Mutations in a minibinder designed against a DUF1499 domain-containing protein

The starting design was a 66-residue minibinder with two helices, the second of which lay against the target, a DUF1499 domain-containing protein from a Pseudomonadota bacterium. All structures and binding changes described here were computed, and none was checked by measurement.

Target sequence: MTRIPPLVTHTIRPNYVCSQKDTSRFHYIDPLPCGEVPELTFARVRTELLQMPRTVILEATDEYLHVLCRSLIFRFPDDLKCLLCEREGVIHVGSSSRYGFYDLGVNRRRVDKLRRRLQAS

Starting design: MSKEELEKLYKIAKNEYEKIKKAKEEFLRKHKNNSPKTIHIIQLFEAQMAFLRALMRYLQRKIKEQ

The two are predicted to dock like this:
């Protein structure tokens, strides 16, 4: 049995969210649903992320995405990682700021926006 | 859906994939730089191709189930 790698580094800083089960309640966010055809939903996550402003893919496979997200004003990037987990029937997600202590809720809002975009179709 | 309808959809997806692949190749010939805009457009082509590959794999499985 292969362990799922962590999508974020766990700290006390309120600058990340993660759906993986070892995440504290304060940082926890629900995973994305993988729908009736998980691989199609995951491919759609990739297109939806590229439609969000100032995003660039750093790594993409059929099961994993790592996207760098930048605001126009912030000097520090955020990392958004998605992992298709067909066994659990979800897409795990982690969104974290590389620097700073408090992200003003940006990482949670980014995941919530992605969730809404997936539901809109 | 019937096997014939699934096969028709597969051909449509494959044709669309090849059109996007050709458009990506043409874009690469015209834009030989690493600007953020150029990279973003390339990644959009690649994401569209990835979606169509996933769709073609799904349709092949459904056709085999018939």
């Amino acid at each position: 049995m292969t362990r799922i790698p962590p999508l974020v580094t766990h700290t006390i800083r309120p600058n990340y969210v993660c759906s993986q089960k070892d995440t504290s309640r304060f940082h926890y966010i629900d995973p994305l649903p993988c729908g009736e055809v998980p691989e199609l939903t995951f491919a759609r996550v990739r297109t939806e992320l590229l439609q969000m402003p100032r995003t660039v893919i750093l790594e993409a496979t059929d099961e994993y995405l790592h996207v760098l997200c930048r605001s126009l004003i912030f000097r520090f990037p955020d990392d958004l990682k998605c992992l298709l987990c067909e066994r659990e029937g979800v897409i795990h997600v982690g969104s974290s700021s590389r620097y700073g202590f408090y992200d003003l809720g940006v990482n949670r809002r980014r995941v919530d926006k992605l969730r809404r975009r997936l539901q809109a179709s | 859906m019937s096997k014939e309808e699934l096969e028709k959809l597969y051909k449509i997806a494959k044709n669309e994939y090849e059109k996007i692949k050709k458009a990506k190749e043409e874009f690469l010939r015209k834009h030989k730089n690493n600007s953020p805009k150029t990279i973003h457009i390339i990644q959009l082509f690649e994401a569209q191709m990835a979606f169509l590959r996933a769709l073609m794999r799904y349709l092949q499985r459904k056709i085999k189930e018939q």

At one end of the interface, binder His40, Gln43 and Leu44 packed against target Leu50, with His40 hydrogen-bonded to the Leu50 backbone. Gln43 also lay against target Ile57 and bonded to its backbone. In the middle, binder Ala47 met target Arg46 and Thr47, Phe51 covered Leu40 and Ala43, Ala54 met Glu39, and Leu55 touched Leu40. At the far end, binder Tyr58 rested on target Val37, while Arg57 and Arg61 formed salt bridges with target Asp62 and Glu39, respectively. Each variant was compared with the reference, the best design up to that point.

(1) A50G with A54P was likely a major setback for binding. Binder Ala50 had grazed target Ala43 and Arg46, and Ala54 had sat against Glu39, but the variant could not be placed reliably on the target. Glycine makes a helix more flexible and proline breaks its backbone hydrogen bonding, so either may have disrupted the binding helix.

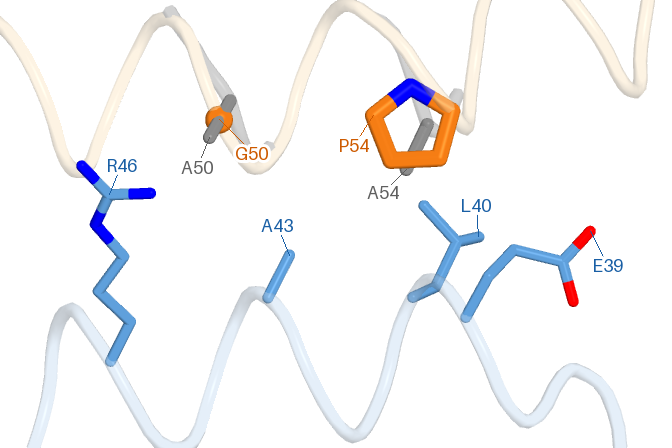
A50G and A54P overlaid on the reference pose near target Glu39, Leu40, Ala43 and Arg46, with old side chains in gray, new ones in orange and target residues in blue. In every panel, a dashed line is a polar contact in that particular model; only those that persist from model to model count as bonds in the text.

(2) A54W with R57N produced a probable severe impairment of binding. No dependable pose emerged. Tryptophan may have been too large for the space binder Ala54 occupied against target Glu39, and the short, neutral asparagine could not reproduce the salt bridge from Arg57 to target Asp62. The two effects could not be separated.

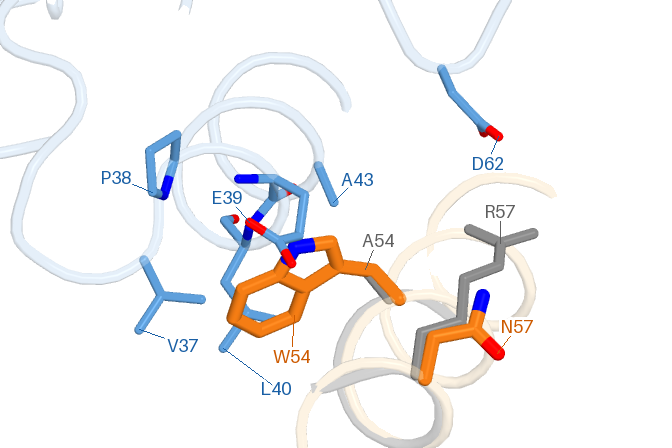
A54W and R57N overlaid on the reference pose near target Glu39, Leu40, Ala43 and Asp62.

(3) S35D with H40R left predicted affinity about as it was. Binder position 35, in the loop, made no lasting contact with either side chain. Arg40 lost the histidine's packing against target Leu50 but kept the hydrogen bond to its backbone and added one to the backbone of Thr55, perhaps an even trade. The starting design remained the reference.

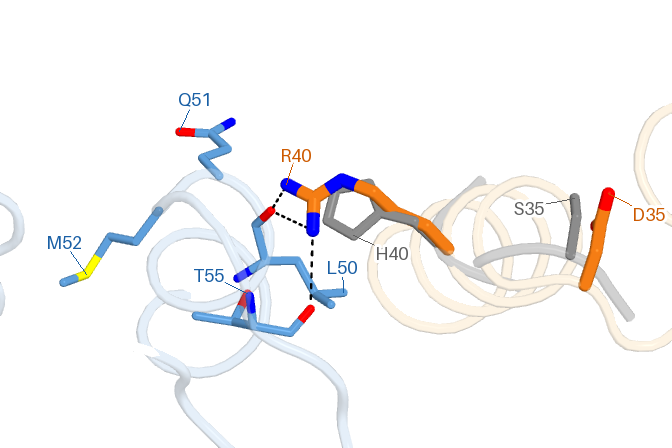
S35D and H40R, with target Leu50, Gln51, Met52 and Thr55.

(4) The model suggested that Y58D with R61K left affinity far lower than before. The variant had no well-defined position on the target. Aspartate replaced the binder ring that had covered target Val37 and brought negative charge near target Glu39. Lysine kept the charge of Arg61, though its shorter reach may have suited the Glu39 salt bridge less well.

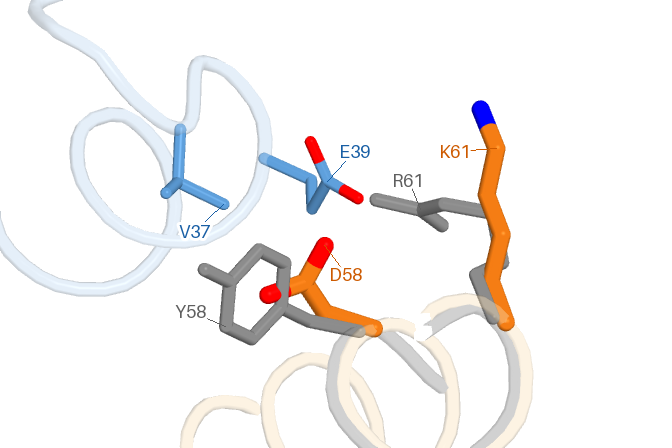
Y58D and R61K overlaid on the reference pose near target Val37 and Glu39.

(5) With L44M and F45K, the modelled complex seemed much more tightly bound. Binder Met44 packed against target Leu50 as leucine had, and position 45 made no consistent contact before or after, so the contacts did not explain the gain. The flexible, unbranched methionine may have fitted Leu50 better, or lysine may have suited a position away from the interface better than phenylalanine. Both mutations were carried forward in the new reference.

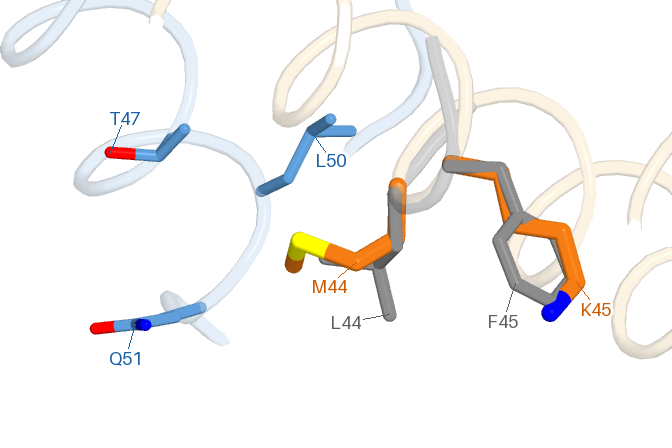
L44M and F45K, with target Thr47, Leu50 and Gln51.

(6) The predicted effect of E18F with Q48R on affinity was beneficial. Binder position 18, on the first helix, stayed clear of the target, and Arg48 only brushed target Thr47, as glutamine had. Neither contact pattern accounted for the improvement. This variant became the reference, and in its structure binder Met44 also reached target Gln51 and Phe51 reached target Arg44.

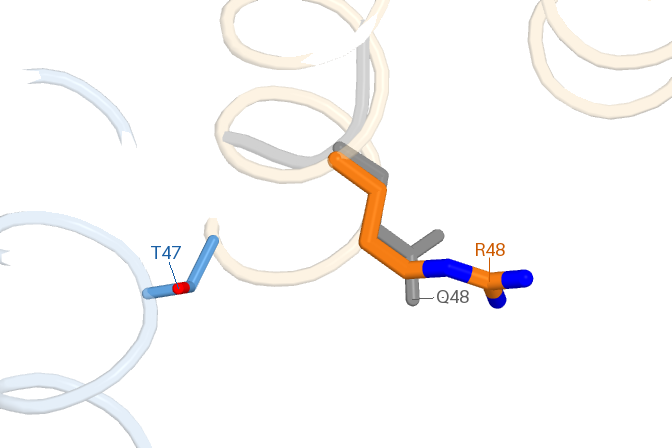
Q48R, with target Thr47.

(7) E25Q with R29A was likely a wash for binding. Both positions lay on the binder's first helix and had no persistent target contact, whether charged or neutral. Binder Phe51 lost its contact with target Arg44 at no evident cost. The mutations were not retained.

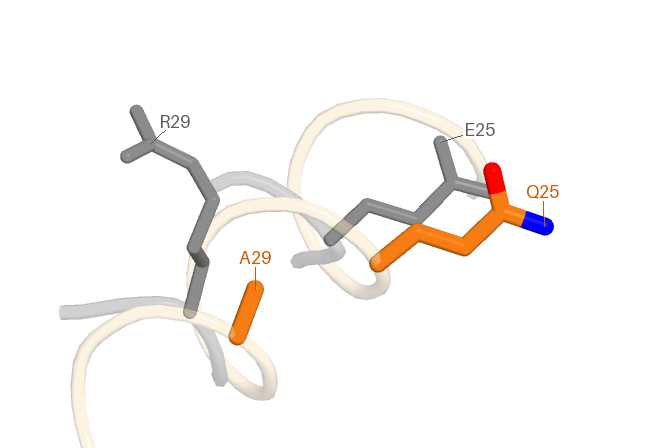
E25Q and R29A, with no target residue close enough to be drawn.

(8) I39Q with A54G gave a probable large impairment of binding. Binder Gln39 packed against target Val56, which isoleucine had only skimmed, but Gly54 made just faint contact with Glu39 and Leu40. Binder Met44, Ala47 and Phe51 lost their contacts with target Gln51, Thr47 and Arg44, respectively, while Ala50 settled against Arg46. Binder Arg53 gained a salt bridge to target Asp62 but came near the like-charged Arg46. Removing the Ala54 methyl group may have loosened the helix and shifted its seating, although I39Q could also have contributed.

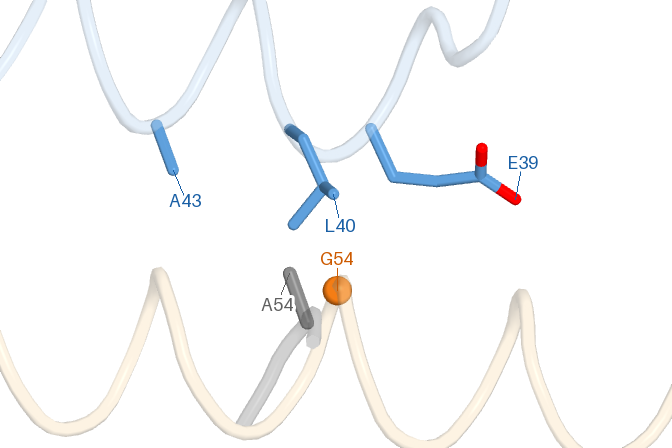
A54G, with target Glu39, Leu40 and Ala43.

(9) M44Y with L55F weakened predicted affinity. Binder Tyr44 kept the methionine's contacts with target Leu50 and Gln51, reached Thr47 and hydrogen-bonded to Gln51. Phe55 lay against target Leu40 as leucine had. The added contacts did not explain the decline, though one or both rigid rings may have fitted less comfortably than the aliphatic chains they replaced. The reference was kept.

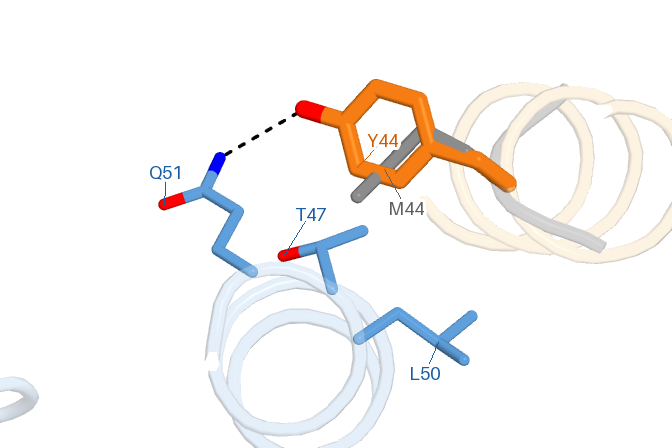
M44Y, with target Thr47, Leu50 and Gln51.

(10) The model suggested that Q43F with R61Y lowered affinity sharply. The binder's placement became uncertain. Phenylalanine could not make the hydrogen bond that binder Gln43 had formed with the backbone of target Ile57, and tyrosine lacked the charge that had paired Arg61 with target Glu39. The variant thus gave up a polar anchor at each end of the interface, a plausible reason for the result.

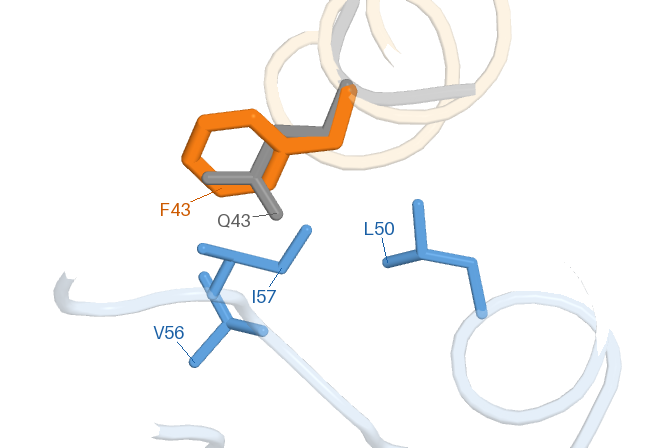
Q43F overlaid on the reference pose near target Leu50, Val56 and Ile57.

(11) With H40F and A54F, the modelled complex seemed far more loosely bound. No trustworthy binding arrangement was found. Phenylalanine at binder position 40 could not donate the side-chain hydrogen bond that histidine and arginine had each offered the target Leu50 backbone. At position 54, the ring may have crowded target Glu39, as suspected for tryptophan in variant 2.

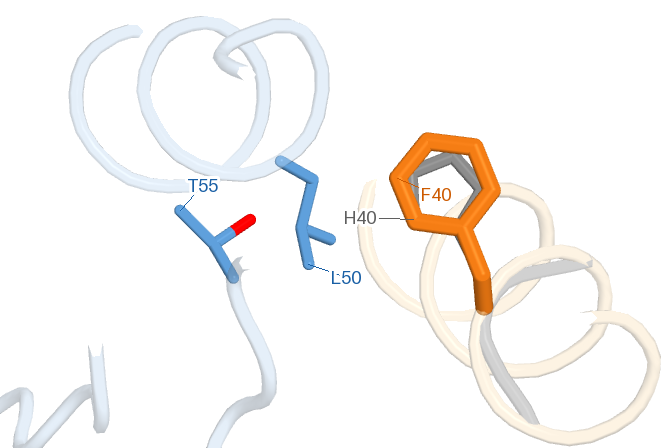
H40F overlaid on the reference pose near target Leu50 and Thr55.

(12) The expected effect of Q43H with R53K on affinity was strongly detrimental. Binder His43 still packed against target Leu50 and Ile57, but the hydrogen bond to the Ile57 backbone was gone. Lys53 lost the arginine's marginal contact with target Asp62, and binder Met44 no longer reached Gln51. The missing hydrogen bond was the likeliest cause, in keeping with variant 10, although neither variant changed Gln43 alone.

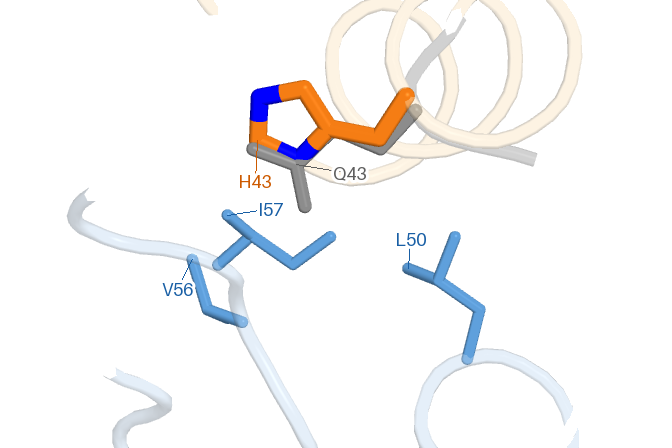
Q43H, with target Leu50, Val56 and Ile57.

(13) I39Q with M44Q was likely a setback for binding. Binder Gln39 again packed against target Val56. Gln44 stayed on target Leu50 and hydrogen-bonded to its backbone but did not keep the Gln51 contact, while binder His40 gained a bond to the Thr55 backbone. The new bonds may not have repaid the cost of placing polar amides against nonpolar side chains. I39Q also appeared in variant 8, so the decline could not be assigned to M44Q alone.

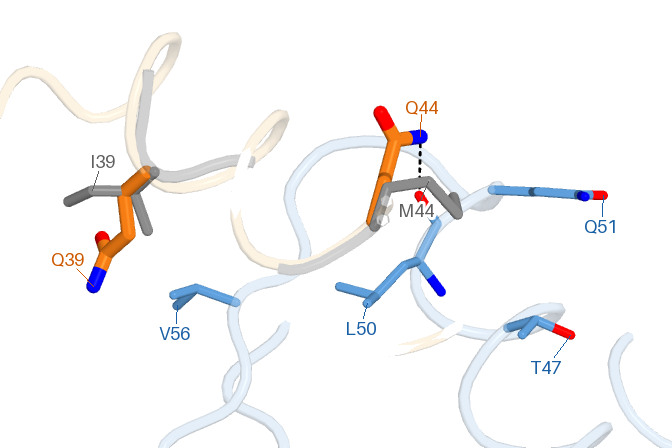
I39Q and M44Q, with target Thr47, Leu50, Gln51 and Val56.

(14) H31N with T38V was a probable wash for binding. Binder position 31 lay in the loop and position 38 near the start of the second helix. Neither engaged the target before or after mutation, which fitted the lack of effect. The reference stood.

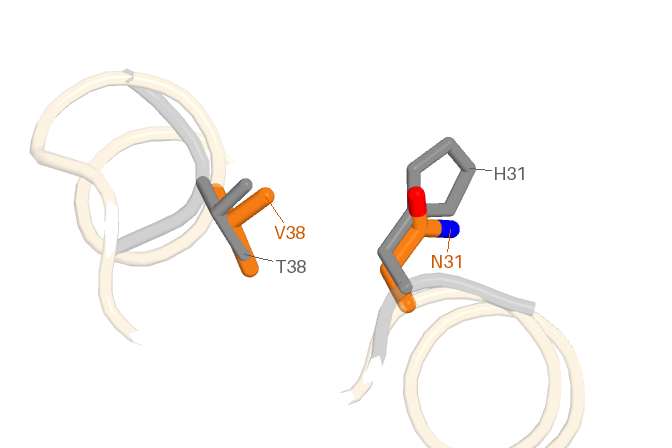
H31N and T38V, with no target residue close enough to be drawn.

(15) A47V with F51W greatly weakened predicted affinity. Binder Val47 kept target Arg46 but exchanged Thr47 for Leu50, and Trp51 kept Leu40 and Ala43 but lost Arg44. Binder Met44 also lost target Gln51. New contacts formed from binder Ala50 to target Arg46 and from Ala54 to Leu40, along with a salt bridge from Arg53 to Asp62. The rearrangement resembled that in variant 8 and suggested that extra bulk at the center had pushed the helix into a poorer position.

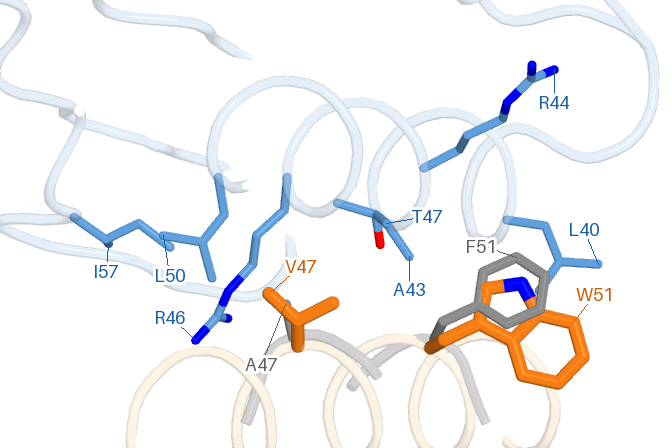
A47V and F51W, with target Leu40, Ala43, Arg44, Arg46, Thr47, Leu50 and Ile57.

(16) The model suggested that A23G with I41E left affinity roughly where it was. Binder positions 23 and 41, on the first and second helices, had no regular contact with the target in either form. As in variant 7, binder Phe51 lost target Arg44 without apparent penalty, so that contact seemed dispensable. Neither mutation was retained.

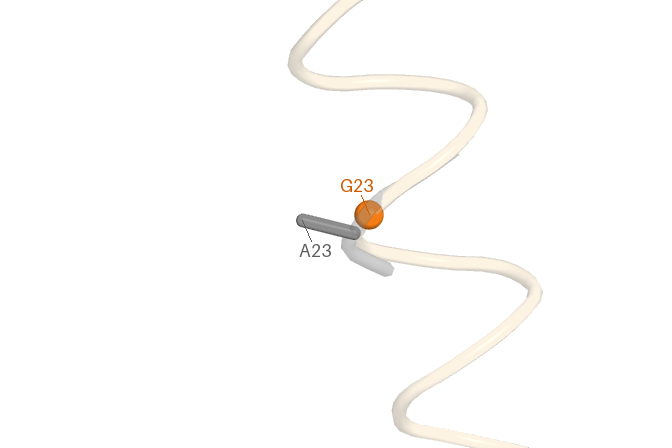
A23G, with no target residue close enough to be drawn.

The best design overall was variant 6, which carried E18F, L44M, F45K and Q48R. It had a confidently modelled interface and was predicted to bind much better than the starting design. It kept the original contacts and extended binder Met44 to target Gln51, Phe51 to Arg44 and Tyr58 to Leu40.

Final design: MSKEELEKLYKIAKNEYFKIKKAKEEFLRKHKNNSPKTIHIIQMKEARMAFLRALMRYLQRKIKEQ

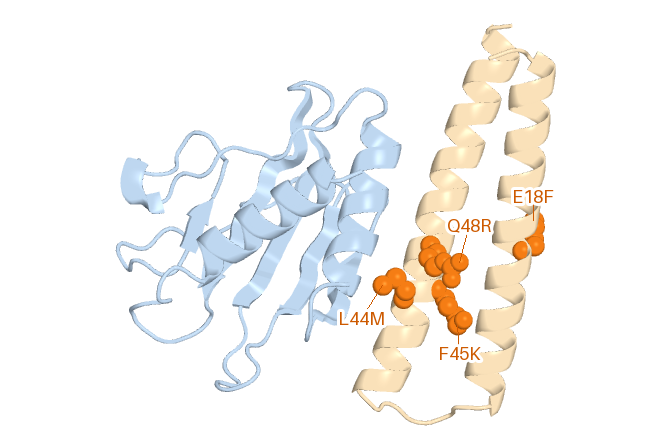
The final complex, with the target in pale blue, the binder in pale orange and the side chains that differ from the start as orange spheres.

Because mutations came in pairs, the preferences of single positions remained inferences. The predictions favored a continuous helix with polar anchors at both ends. At one end, these were a hydrogen-bond donor at binder position 40, histidine or arginine, for the target Leu50 backbone, and Gln43 for the Ile57 backbone. At the other, they were Arg57 and Arg61, paired with target Asp62 and Glu39. Between them, the predictions favored a flexible nonpolar Met44 on target Leu50, small alanines at binder positions 47 and 54, and Phe51, Leu55 and Tyr58 over the hydrophobic patch of target Val37, Leu40 and Ala43. Lys45, Phe18 and Arg48 accompanied the predicted gains without a clear interface role. The changes to avoid were glycine, proline or a large ring at binder position 54, added bulk at the center, and loss of the backbone hydrogen bonds or salt bridges, since extra contacts alone did not bring better predicted binding.